The binder covers a mostly helical surface on the B5 domain of the phenylalanine--tRNA ligase beta subunit from Cupriavidus pinatubonensis, where nonpolar side chains lie among glutamates and arginines.

Target sequence: PQRRPVSLRLARAERVLGIELSSAVVADVFQRLQLPFTRSQGADGEVFEVTPPSYRFDIEIEEDLIEEVARIYGFERIAA

Starting design, an 88-residue minibinder: MIEKAVDEFVKMDRKDLITAAVYYLARIVESGVNVEEKLKIFRSRLAELFKKAGGNPELREKLRILFKIYLRFAYGSYDSPEEVIRSF

Structure prediction before any mutation:
């Protein structure tokens, strides 16, 4: 079974989390979580297109990906 | 104050925490007054509490849930507060 890709906009993730995130950091998170992805340049900067494995029903929308980034990056490292 | 509200939410059990936080954030968004600033204060308090939580699994789980609720309102990805509550 194939899942629809979920987009993560790098600039939006940075704004919502209040931190600076490089493309490399986000890519590393998705690689460590074994989430297949591609990268491209959109109107507002880099976009990750992530295809969650079928067993990751908890990943459906962009904010689900943002939460995964925050979790692996470390909630403690998010700006207070 | 927003920080005090967050401090009270983490004292609640899971079901009450979700309901209280969702309606609280909904009121902030619906007010239309300094919404972005208020949401940043909410997020910042969560981050502060994560730093203080150490390895406390119950507190960390509550903070993770609050952060997930925050994301729904920061993105505006919801039809109603009740829909957000049902997603948990």
């Amino acid at each position: 079974p194939q899942r629809r890709p979920v987009s993560l906009r790098l600039a939006r993730a940075e704004r919502v989390l209040g931190i600076e995130l490089s493309s490399a950091v986000v890519a590393d998170v998705f690689q460590r979580l074994q989430l297949p992805f591609t990268r491209s340049q959109g109107a507002d900067g880099e976009v990750f297109e992530v295809t969650p494995p079928s067993y990751r029903f908890d990943i459906e929308i962009e904010e689900d990906l943002i939460e995964e980034v925050a979790r692996i990056y470390g909630f403690e490292r998010i700006a207070a | 104050m927003i920080e005090k509200a967050v401090d009270e939410f983490v004292k609640m059990d899971r079901k009450d925490l979700i309901t209280a936080a969702v309606y609280y954030l909904a009121r902030i968004v619906e007010s239309g007054v300094n919404v972005e600033e208020k949401l940043k204060i909410f997020r910042s308090r969560l981050a502060e509490l994560f730093k203080k939580a150490g390895g406390n699994p119950e507190l960390r789980e509550k903070l993770r849930i609050l952060f997930k609720i925050y994301l729904r309102f920061a993105y505006g990805s919801y039809d109603s507060p009740e829909e957000v509550i049902r997603s948990f």

The binder meets this surface mainly through its third and fourth helices. All structures and binding effects here are computed, not measured. Each variant is made from, and compared with, the best design so far.

## Variant 1: position 75

Replacing Y with M at position 75, in the binder's fourth helix, is predicted to improve binding and is kept. Tyrosine lies against target R12, V16, E62, E63 and I66, and methionine retains all but E63. A slender, flexible side chain may fit here more easily than a ring.

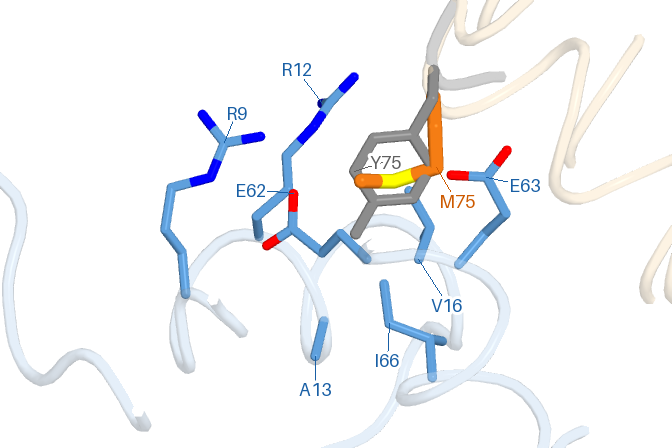
Y (gray) to M (orange) at position 75, with target residues in blue, including R12, V16, E62, E63 and I66. Each close-up shows one of several predicted models, with close polar atoms joined by dashes; the discussion ignores those that don't recur across predictions.

## Variant 2: position 74

A to Q at position 74, in the same helix, ranks worse and is dropped. Both residues touch target V16 and hydrogen-bond through their backbone to target R12. The longer side chain thus adds no contact, while a salt bridge between binder E36 and target R15 disappears.

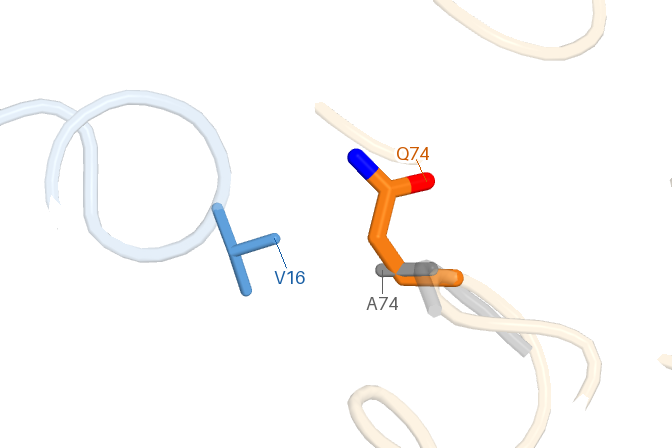
A to Q at position 74, beside target V16.

## Variant 3: position 50

The calculation disfavors F to L at position 50, in the third helix, so phenylalanine stays. Its ring spans target F75 and E76, whereas leucine reaches only F75, suggesting that it covers too little. Salt bridges from binder E36 to target R15 and from binder K68 to target D64 are also lost.

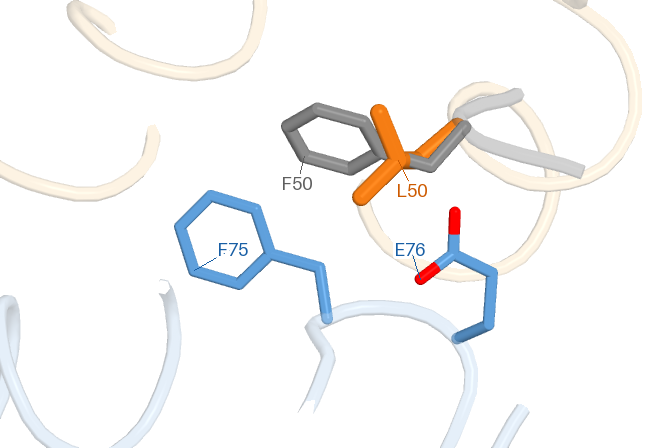
F to L at position 50, with target F75 and E76.

## Variant 4: position 60

For R to Y at position 60, in the fourth helix, the predicted effect is positive, and the replacement is carried forward. A salt bridge with target E76 gives way to packing against target F75. Covering an aromatic ring may be worth more here than an ion pair, for which water competes.

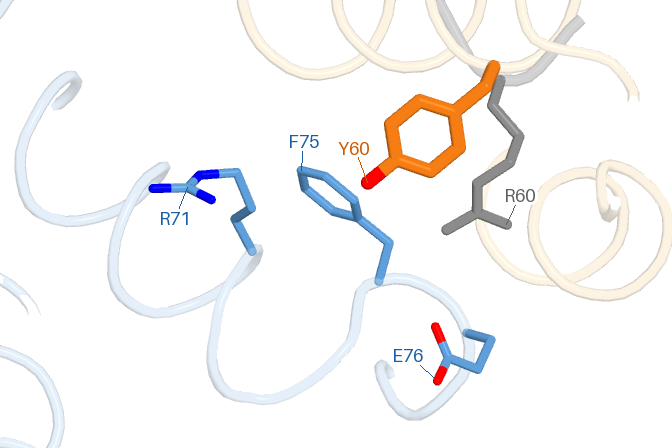
R to Y at position 60, with target R71, F75 and E76.

## Variant 5: positions 19 and 34

Combining T to I at position 19 with N to D at position 34 leaves the ranking about the same, and neither is kept. These sites, in the second helix and a loop respectively, make no lasting contact with the target before or after.

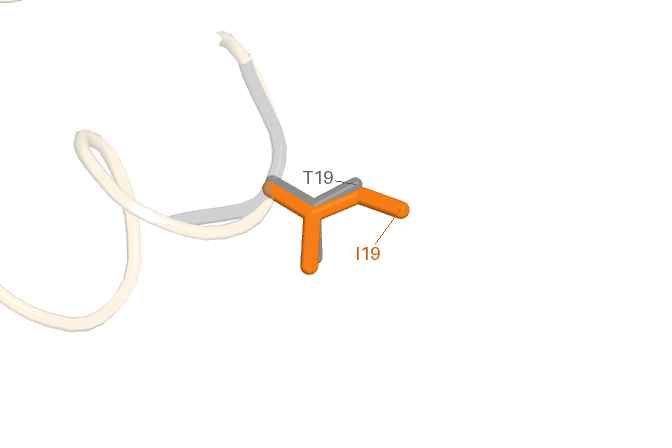
T to I at position 19, with no target residue near enough to show.

## Variant 6: position 72

R to I at position 72, in the fourth helix, has essentially no predicted effect and is not adopted. Arginine rests against target I61 and E63, while isoleucine only grazes E63. Binder K68 also loses its salt bridge with target E67. The contacts do not explain why these losses are tolerated.

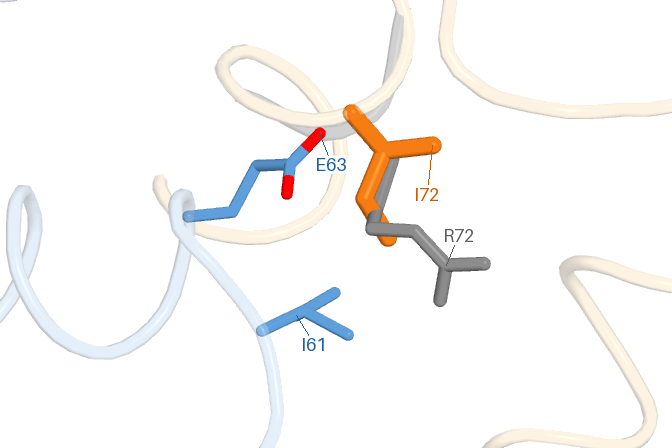
R to I at position 72, with target I61 and E63.

## Variant 7: positions 44 and 52

Together, S to N at position 44 and K to E at position 52 are predicted to boost binding, and both third-helix replacements are kept. Serine contacts target A80, whereas asparagine only brushes target I78 and A79, and binder A47 gains packing against A79. Position 52 has no persistent target contact in either form. The helix may sit better against this target loop, but this variant cannot assign credit to either replacement.

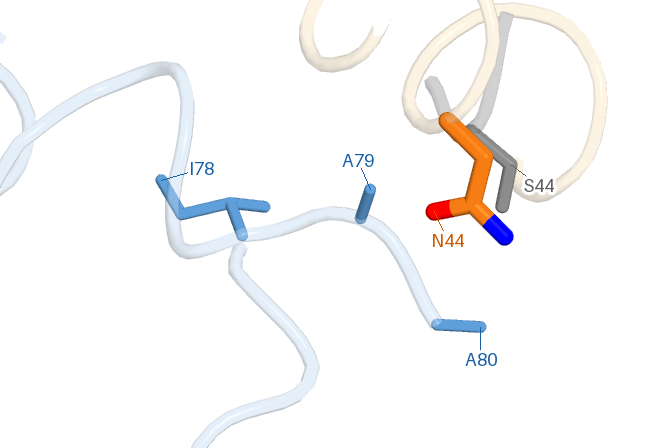
S to N at position 44, with target I78, A79 and A80.

## Variant 8: position 75

M to D at position 75 is predicted to impair binding and is discarded. In the current model, methionine nestles among target R12, V16, E62, E63 and I66. Aspartate exchanges that packing for salt bridges with target R12 and R15. These apparently cannot offset uncovering nonpolar surface and bringing a negative charge near the target's glutamates.

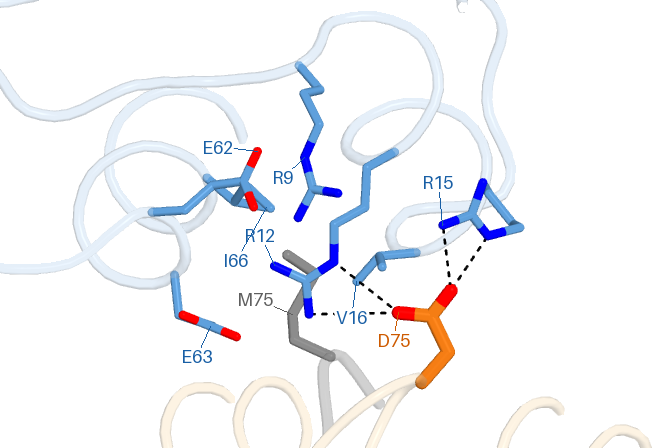
M to D at position 75, with target residues including R12, R15, V16 and I66.

## Variant 9: positions 60 and 67

Pairing Y to R at position 60 with F to S at position 67 ranks far worse, and neither is retained. Beforehand, binder Y60 touches target F75, and binder F67, also in the fourth helix, sits among target L17, A70, F75 and I78. Afterward, the binder cannot be placed reliably, so its new contacts are unknown. Putting a small polar residue into that hydrophobic cluster is a plausible cause, but the variant also undoes the earlier gain at position 60.

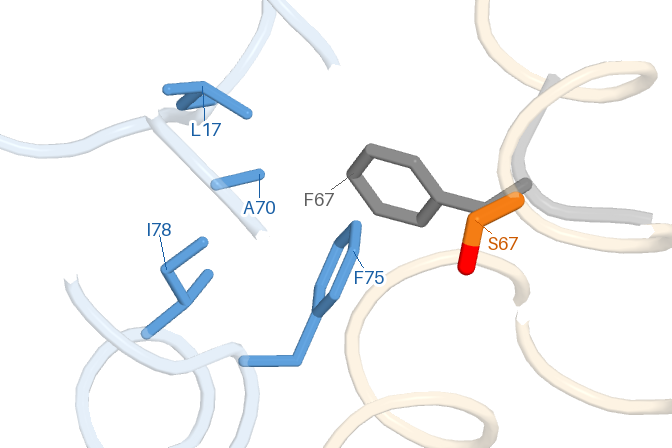
F to S at position 67, with target L17, A70, F75 and I78.

## Variant 10: position 75

M to L at position 75 is disfavored by the calculation, so methionine remains. Leucine preserves contact with target R12, V16, E63 and I66 but not E62. Considered alongside tyrosine and aspartate, this suggests that the site suits a long, unbranched, nonpolar side chain.

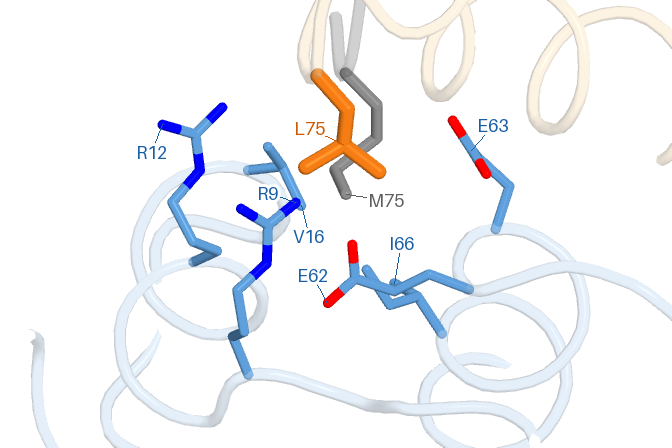
M to L at position 75, with target residues including R12, V16, E62 and I66.

## Variant 11: positions 50 and 74

F to Y at position 50 with A to S at position 74 has a strongly negative predicted effect, and both are dropped. Tyrosine keeps the contact with target F75 but loses E76. Serine only skims target R12 and V16, where alanine offers a backbone hydrogen bond and packing, respectively. The backbone of binder M75 now bonds to R12 instead. Each replacement adds a hydroxyl that may be costly to bury, but their effects are not separated here.

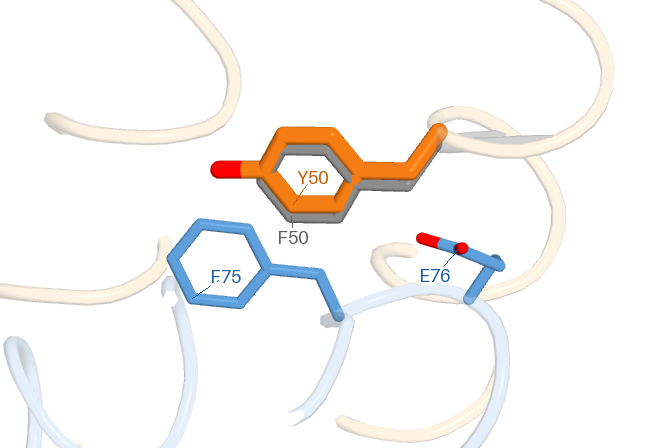
F to Y at position 50, with target F75 and E76.

## Variant 12: position 67

F to Y at position 67 is predicted to diminish binding sharply and is rejected. The ring still meets target L17 and F75 but no longer A70 or I78. Binder R43 and A47 also lose target I78, and A47 loses target A79, while binder N44 and A47 gain contact with target A80. The hydrophobic cluster seems unable to accommodate the hydroxyl without disturbing the neighboring helix.

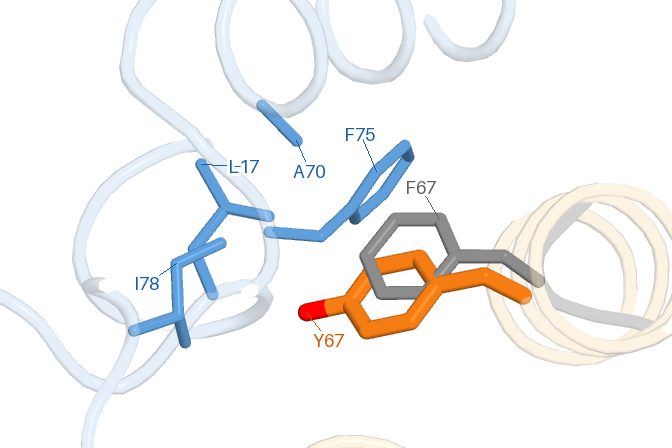
F to Y at position 67, among target L17, A70, F75 and I78.

## Variant 13: position 68

K to R at position 68, in the fourth helix, ranks better and joins the best design so far. Lysine forms salt bridges with target D64 and E67 and lies against E67, whereas arginine keeps only the E67 bridge. Its guanidinium group may pair with the carboxylate in better geometry, but the contacts alone do not explain the gain.

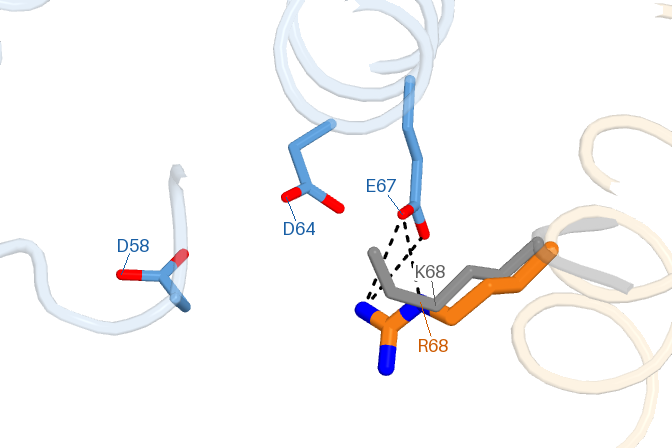
K to R at position 68, with target D58, D64 and E67.

## Variant 14: position 44

N to S at position 44 is predicted to impair binding, so asparagine stays. It lightly touches target I78, A79 and A80, while serine grazes only A79. Because binder E52 is unchanged, this reversal suggests that N44 contributes to the gain in variant 7, although such faint contacts leave the mechanism unclear.

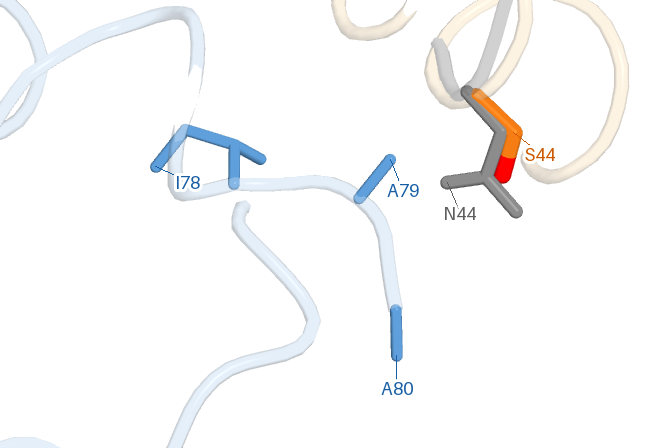
N to S at position 44, beside target I78, A79 and A80.

## Variant 15: positions 71 and 77

The calculation strongly disfavors L to M at position 71 combined with S to T at position 77, and neither is carried forward. In the fourth helix, methionine keeps leucine's contacts with target E63, I66 and E67 and adds V16. In the following loop, threonine preserves the hydrogen bond to target E63 and adds packing there. However, binder F67 loses target A70, and binder A74 loses target V16. Either replacement, or both, may crowd nearby residues out of place.

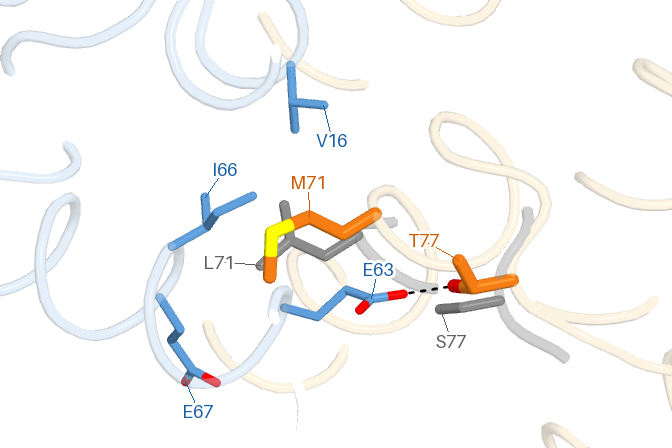
L to M at position 71 and S to T at position 77, with target V16, E63, I66 and E67.

## Variant 16: position 50

On its own, F to Y at position 50 ranks far worse and is discarded. Both rings contact target F75 and E76, but binder R64 loses its packing against target F75, along with a presumably repulsive approach to target R71. The hydroxyl is therefore sufficient for a large predicted loss without the serine of variant 11, perhaps because it is poorly solvated or displaces a neighbor.

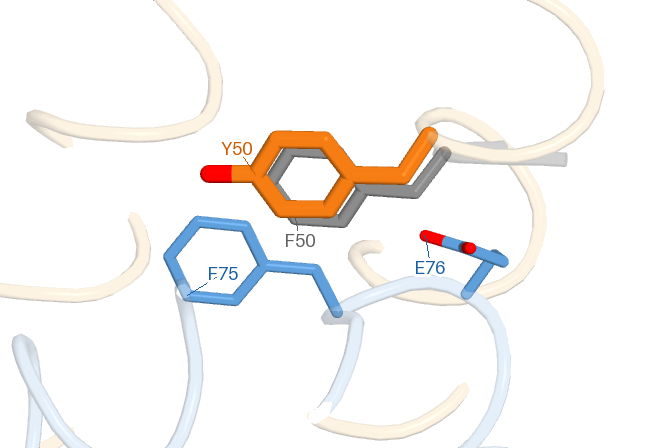
F to Y at position 50, beside target F75 and E76.

## Variant 17: position 43

R to K at position 43, in the third helix, is predicted to be about neutral, and arginine is retained. Both residues lie against target L17 and I78, but hydrogen bonding shifts from the backbone of target V16 to that of L17 and I78. Binder R72 also loses a salt bridge with target E63. Either long, basic side chain appears to serve here.

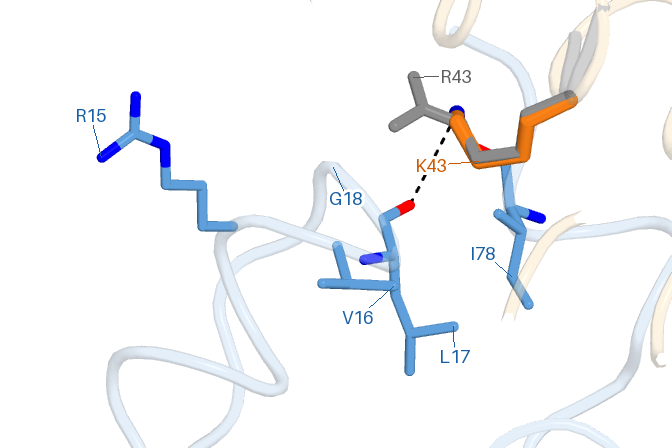
R to K at position 43, with target residues including V16, L17 and I78.

## The final design and the target's preferences

The best design overall is variant 13: MIEKAVDEFVKMDRKDLITAAVYYLARIVESGVNVEEKLKIFRNRLAELFKEAGGNPELYEKLRILFRIYLRFAMGSYDSPEEVIRSF

It carries S to N at position 44, K to E at position 52, R to Y at position 60, K to R at position 68 and Y to M at position 75. It ranks far better than the starting design, and its interface is predicted with confidence.

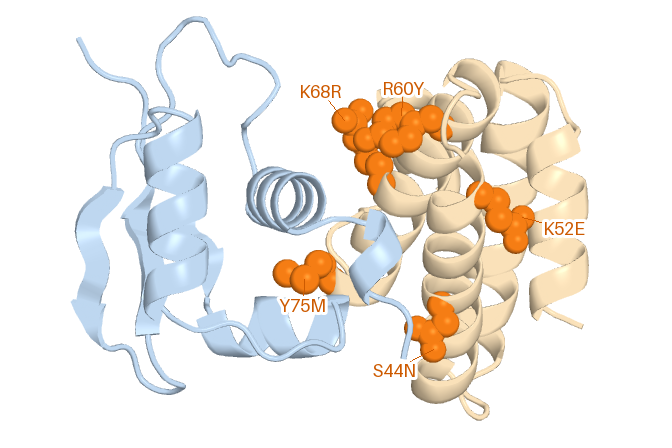
The final complex, with the target in pale blue, the binder in pale orange and side chains that differ from the start as orange spheres.

The predictions favor a closely fitted nonpolar core. Binder F67 sits among target L17, A70 and F75, while binder F50 and Y60 also cover target F75. Binder L71 and the flexible M75 lie over target I66, and the small binder A74 rests on target V16.

Around this core, the predictions favor arginine at position 68, which joins binder R64 in pairing with target E67, and asparagine at position 44. Position 43 accepts arginine or lysine to bond with the target backbone. Binder S77 hydrogen-bonds to target E63, although neither it nor binder L71 or E52 is tested alone.

The calculations argue most clearly against tyrosine at positions 50 and 67, and against methionine at 71 together with threonine at 77. They also disfavor leucine at 50 or 75, glutamine at 74, and trading the packing at 75 for salt bridges. On this surface, even a conservative replacement can carry a large predicted cost when it disturbs the core.